# Side-chain replacements in a minibinder against a stress responsive alpha-beta barrel domain protein

Target, a stress responsive alpha-beta barrel domain protein from Gammaproteobacteria: MIKGAVKRNMILHIVLFTFKKPYNWSSPVALEAEEITRNHPLHISEIRGWVCGRNVADRAVAADFVVLGMFDSQQDVAAYLVHDNHQVGVEKWKAIAEWNVVDIDLNSDLSHAYGLLQSLGIK

Starting minibinder, 68 residues: NNSDEEKEELREIIEMLILAIAALMEKQGASEELLQRFKDVVENYGKESLDDIIQGLIQIIIDVLQQQ

This is the structural model for those sequences.
Amino acid sequence: MIKGAVKRNMILHIVLFTFKKPYNWSSPVALEAEEITRNHPLHISEIRGWVCGRNVADRAVAADFVVLGMFDSQQDVAAYLVHDNHQVGVEKWKAIAEWNVVDIDLNSDLSHAYGLLQSLGIK
Amino acid sequence: NNSDEEKEELREIIEMLILAIAALMEKQGASEELLQRFKDVVENYGKESLDDIIQGLIQIIIDVLQQQ
Repeated sequence: MIKGAVKRNMILHIVLFTFKKPYNWSSPVALEAEEITRNHPLHISEIRGWVCGRNVADRAVAADFVVLGMFDSQQDVAAYLVHDNHQVGVEKWKAIAEWNVVDIDLNSDLSHAYGLLQSLGIK
Repeated sequence: NNSDEEKEELREIIEMLILAIAALMEKQGASEELLQRFKDVVENYGKESLDDIIQGLIQIIIDVLQQQ
């Protein structure tokens, strides 16, 4: 956790995974991939925040798994991507899924984000 | 019963997710339905388990990114 200051130059790294047929959450290899991914913060110091979750919606279009990671900079994302522990996860996922990546620089968006929250009556 | 440290970690995750969703919605737009779902999940914060709130927010992120 940062020292109570609002984060600046924070990169939000988001990955959406979709299983290739016939894989699904009953597949042992999917459970293994999930476990490795959930444990990346134990091994990769650049990760400042980490959330993983399975899609529970019964929709034809939905991704199956999402990973959201927070990093101090694009350099830290690059270091994470080449880290040996991350590469173990990549090899497991590559066999069973495809994925899309979105990286967002939250620094310029924080005031607009707080504006939206205020307009919705949140906090 | 979770320790106070575990609960604080979950609250930090929730706040991070809320900010992430708000930023994504500002950047891409979001349907009135999706905005209402987001508001509803956040209003249940403190009324439902922290894990349930996190799962709801994760689902909203998926839906925002795939509304194209």

The site is largely hydrophobic. It spans target strands bearing Ile14, Val51, Val66, Leu68 and Ile104, a helical stretch from His112 to Leu120, and a more polar loop around Asn55 and Arg59. Binder helix 1 meets the strands and the helical stretch, helix 2 lies mainly against that stretch, and helix 3 covers the strands and loop.

All structures and binding outcomes here are computed predictions, with no experimental measurements behind them. Each variant is built on and compared with the reference, the best design so far, which is initially the starting sequence.

(1) Arg37Glu reverses a charge on binder helix 2 that lies close to the similarly charged target Arg59. Predicted affinity is essentially unchanged, and the reference stands. Glu37 makes no stable target contact, suggesting that the original repulsion costs little.

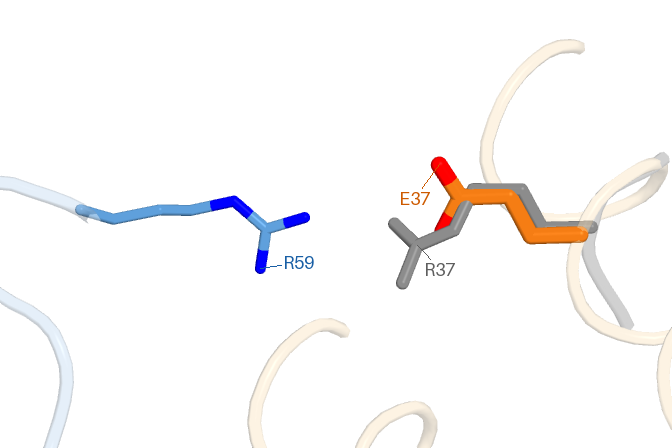
Arg37Glu near target Arg59, with the old side chain in gray, the new one in orange and the target in blue. Dashes in these pictures mark polar contacts in a single prediction; only those that persist from model to model count as bonds in the text.

(2) Ile18Phe + Gln59Val alters binder helices 1 and 3. Ile18 rests on target Leu117, while Gln59 hydrogen-bonds to target Asn55 and the Val56 backbone. The pair matches the reference in silico and is not kept. Phe18 contacts target Ile122, and Val59 meets target Ala57. New nonpolar contacts may offset the lost hydrogen bonds, but the two effects cannot be separated.

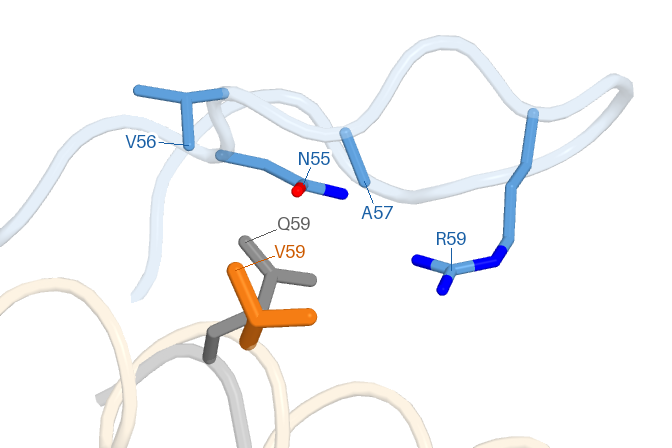
Gln59Val with target Asn55, Val56, Ala57 and Arg59.

(3) Met16Phe + Arg37Gln replaces a helix 1 methionine lying against target Leu68 and Met70, along with the arginine near target Arg59. The variant is predicted to bind about equally well, so neither replacement is retained. Phe16 touches target Leu12 and Met70, and Gln37 has no consistent partner. One set of hydrophobic contacts appears to substitute for another.

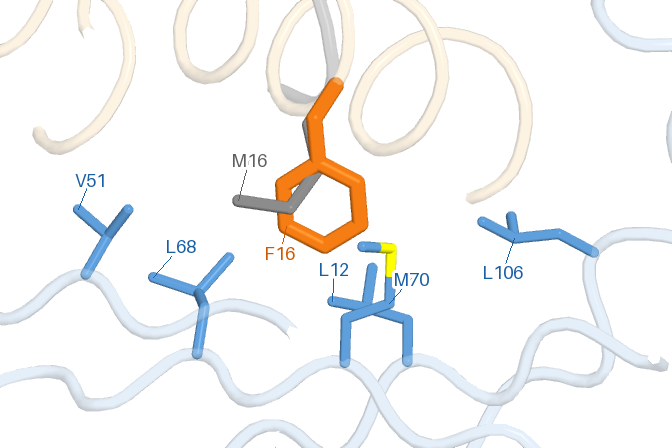
Met16Phe among target Leu12, Val51, Leu68, Met70 and Leu106.

(4) Ile61Phe enlarges a helix 3 residue that only grazes target Leu68. The result is a predicted loss, and Ile61 stays. The variant cannot be placed reliably on the target, so its contacts are unknown. A rigid ring may be too bulky for the space over the strands.

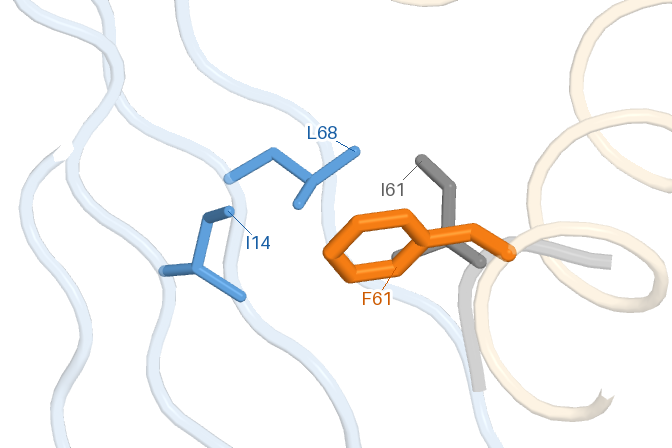
Ile61Phe beside target Ile14 and Leu68.

(5) Leu19Val + Ala20Pro changes neighbors in helix 1, where Leu19 contacts target Tyr114 and Ala20 lightly brushes target Leu12 and Leu68. No appreciable change in affinity is expected, and the pair is set aside. Val19 retains the tyrosine contact, while Pro20 reaches target Leu12, Met70 and Leu106. Proline's tendency to strain helices could cancel the value of this added packing.

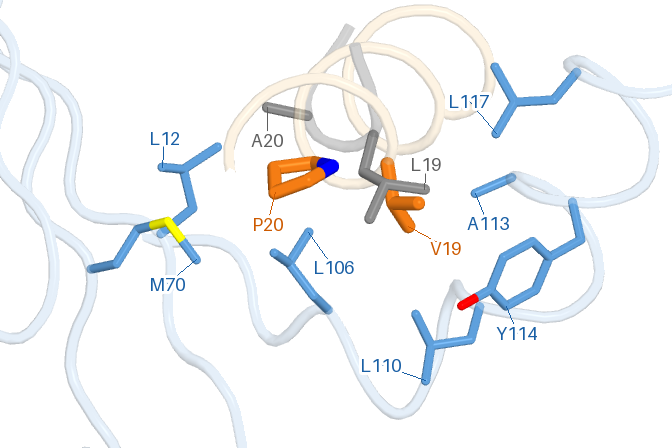
Leu19Val + Ala20Pro with target residues including Leu12, Met70, Leu106 and Tyr114.

(6) Ala23Ile extends a helix 1 side chain in marginal contact with target Leu106, Asp109 and Ala113. It is expected to enhance affinity and joins the reference. Ile23 sits against target Ile104, Leu106 and Asp109, and binder Ile61 settles onto target Leu68. The larger hydrophobic group probably fills space that alanine leaves empty.

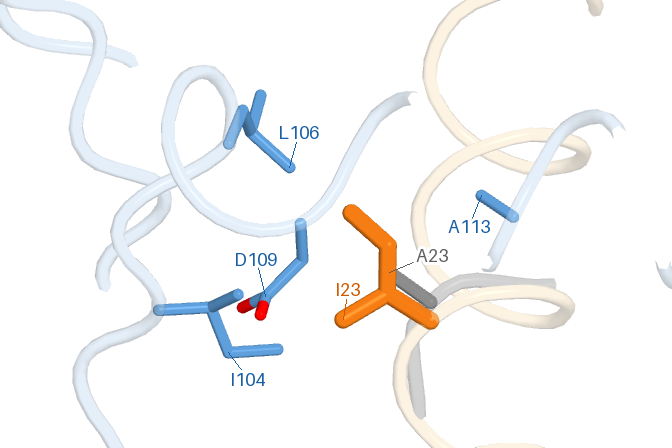
Ala23Ile with target Ile104, Leu106, Asp109 and Ala113.

(7) Gln55Met replaces a polar helix 3 residue that skims target Arg54 and Val56. This variant underperforms in silico and is dropped. Met55 finds no lasting target contact. The contacts explain little here, although an amide may suit this peripheral position better than an unburied hydrophobic group.

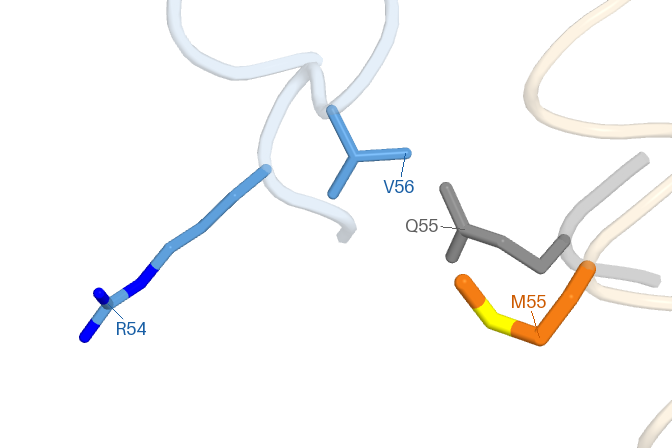
Gln55Met near target Arg54 and Val56.

(8) Ile58Met puts a longer, unbranched chain at a helix 3 position resting on target Val51. Computed binding stays level, leaving the reference as it is. Met58 keeps that contact and adds target Cys52, Val66 and Leu68. Wider nonpolar contact alone is apparently of little value here.

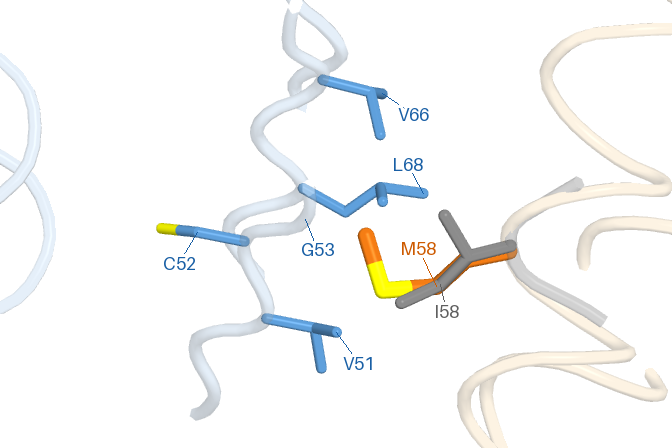
Ile58Met with target Val51, Cys52, Gly53, Val66 and Leu68.

(9) Ala20Gly removes a helix 1 methyl group that just reaches target Leu12. The variant is predicted to bind better and becomes the reference. Gly20 has only slight contact with target Leu12, Ile104 and Leu106, but binder Leu17, Leu19 and Ala22 gain contacts with target Leu12, Ala113 and Leu116, respectively. Although some contacts on helices 2 and 3 are lost, glycine may let helix 1 seat more closely than alanine or proline allows.

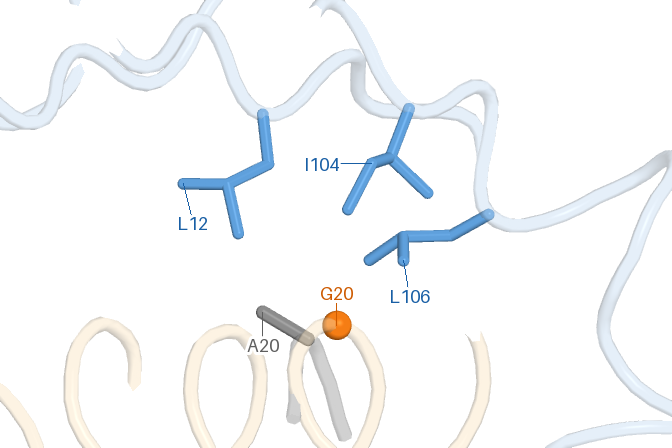
Ala20Gly facing target Leu12, Ile104 and Leu106.

(10) Ile54Phe introduces a ring on helix 3 where isoleucine makes glancing contact with target Val51. The replacement is expected to reduce affinity and is not adopted. Phe54 lies against target Val51 and Leu68, but binder Ile61 loses target Leu68, and binder Met16 and Leu17 lose target Met10 and Leu12, respectively. The ring seems to gain its contacts at its neighbors' expense.

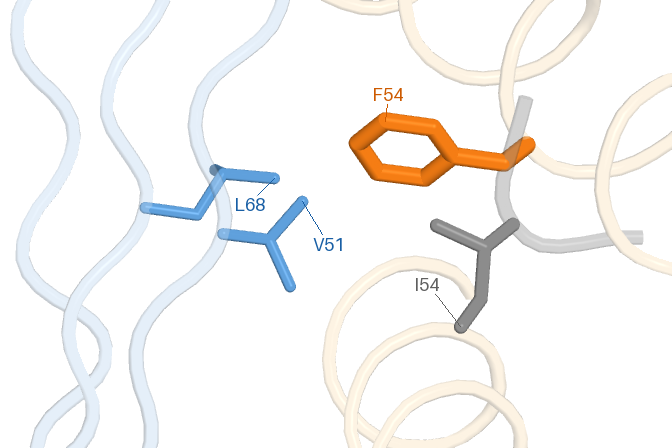
Ile54Phe beside target Val51 and Leu68.

(11) Ile61Arg places a charge at a helix 3 position now nestled against target Ile14 and Leu68. The predicted loss is large, and the reference keeps isoleucine. No dependable bound arrangement emerges. Together with Ile61Phe, this suggests a tight hydrophobic space that accepts bulk poorly and buried charge even less.

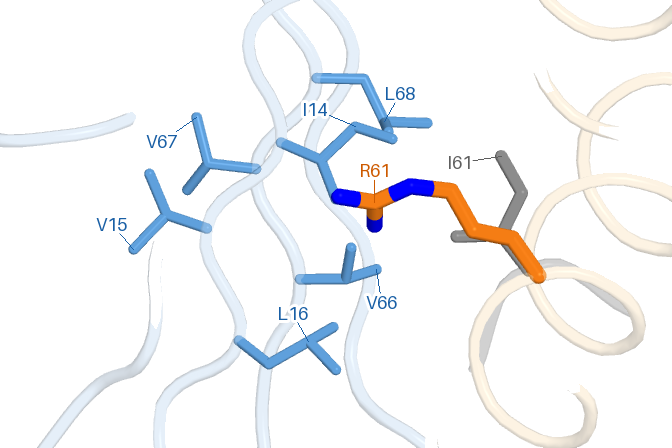
Ile61Arg laid onto the reference's pose, with target residues including Ile14, Leu16, Val66 and Leu68.

(12) Phe38Ile + Gln66Arg affects two parts of the interface. On binder helix 2, Phe38 contacts target Leu116, Leu117 and Leu120. On helix 3, Gln66 touches target Ala62 and Ala63 and hydrogen-bonds to the latter's backbone. The variant is predicted to bind far worse and is discarded. Its position on the target is too uncertain to assign contacts. Reduced coverage of the leucines, disruption of the hydrogen bond, or both could be responsible.

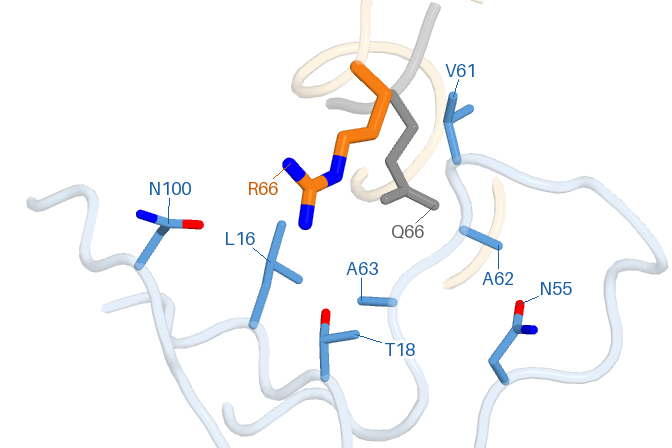
Gln66Arg with target residues including Leu16, Val61, Ala62 and Ala63.

(13) Ile58Lys introduces a long, amine-tipped chain where the helix 3 isoleucine contacts target Val51 and Val66. It outperforms the reference in silico and is carried forward. Lys58 runs along target Val66 and Leu68 and hydrogen-bonds to the backbone of target Arg54. Elsewhere, binder Glu12 gains a salt bridge to target Arg8. Because methionine reaches the same hydrophobic residues without benefit, the backbone hydrogen bond is a plausible source of the gain.

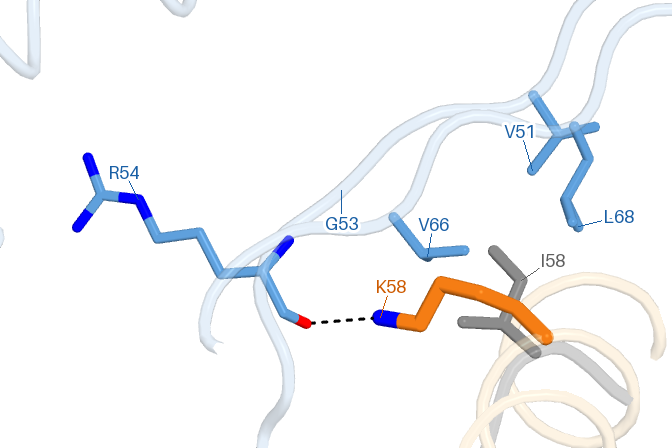
Ile58Lys with target Val51, Gly53, Arg54, Val66 and Leu68.

(14) Met16Asn + Gln28Arg changes two helix 1 residues. Met16 now contacts target Asn9, Met70 and Leu106, whereas Gln28 has no persistent partner. The pair yields a predicted gain, and both replacements enter the reference. Asn16 stays against target Met70 and Leu106, Arg28 grazes target Val102, and the salt bridge from binder Glu12 disappears. These contacts do not explain the gain, and neither replacement can be credited alone.

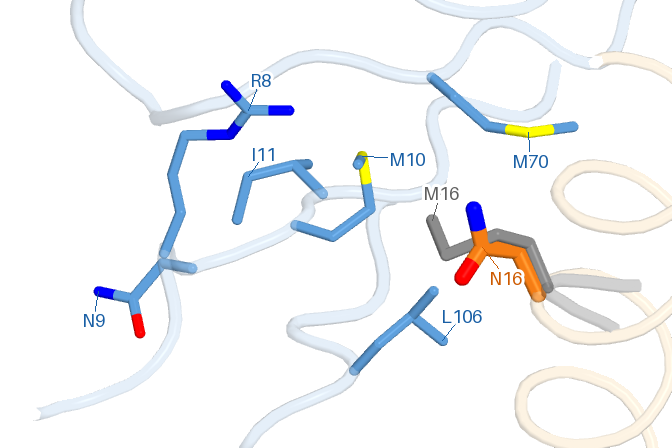
Met16Asn with target residues including Arg8, Asn9, Met70 and Leu106.

(15) Ile54Met gives a more flexible side chain to a helix 3 position now seated on target Val51. Binding is predicted to be worse, so Ile54 remains. Met54 keeps the valine contact, but binder Lys58 shifts its backbone hydrogen bond from target Arg54 to Cys52, and binder Gln59 loses its bond to target Val56. As with Ile54Phe, a longer side chain appears to disturb nearby interactions.

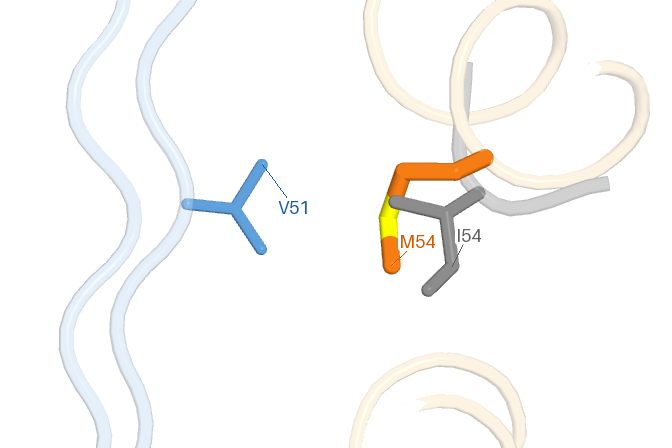
Ile54Met beside target Val51.

(16) Leu35Val shortens a helix 2 residue that leans on target Leu120. The effect is neutral in silico, and the reference is retained. Val35 only brushes target Leu116, while binder Val42 picks up target Leu120 and several helix 1 contacts rearrange. Neighboring residues may compensate for the smaller side chain.

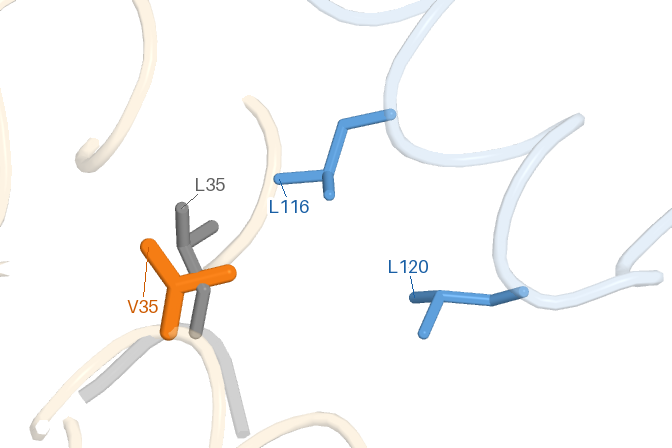
Leu35Val with target Leu116 and Leu120.

The best design overall carries Met16Asn + Ala20Gly + Ala23Ile + Gln28Arg + Ile58Lys. It is predicted to bind far better than the starting design, and its interface is modelled with confidence.

Final sequence: NNSDEEKEELREIIENLILGIAILMEKRGASEELLQRFKDVVENYGKESLDDIIQGLKQIIIDVLQQQ

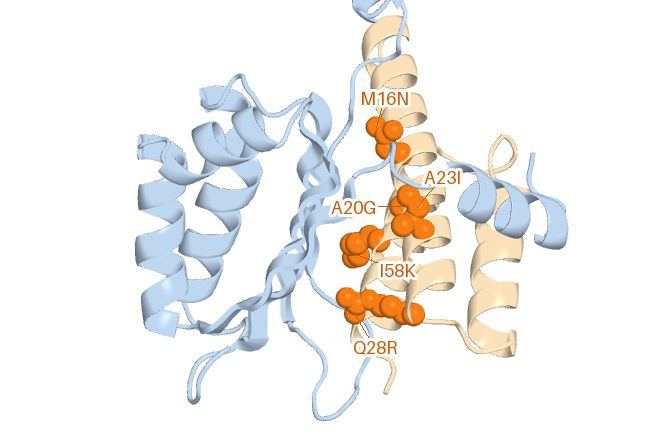
The whole final complex, with the target in pale blue, the binder in pale orange and side chains that differ from the start as orange spheres.

Against this target, the predictions favor closely fitted hydrophobic packing bordered by hydrogen bonds. On binder helix 1, they favor glycine at position 20 and a larger aliphatic residue, isoleucine, at 23 against target Ile104 and Leu106. Asn16 and Arg28 are supported only as a pair. On helix 3, they favor compact, branched isoleucines at 54, over target Val51, and at 61, over target Ile14 and Leu68. Position 58 does best with lysine, which can cross the hydrophobic strands and donate a hydrogen bond to the target backbone.

Binder Phe38, on the target's helical leucines, and binder Gln66, at the target's Ala63 loop, are best preserved, although their separate contributions are unresolved. Binder positions 35 and 37 tolerate the replacements tried. The predictions disfavor phenylalanine or methionine at 54, methionine at 55, an aromatic ring at 61 and, most strongly, arginine at 61 or the combination Phe38Ile + Gln66Arg.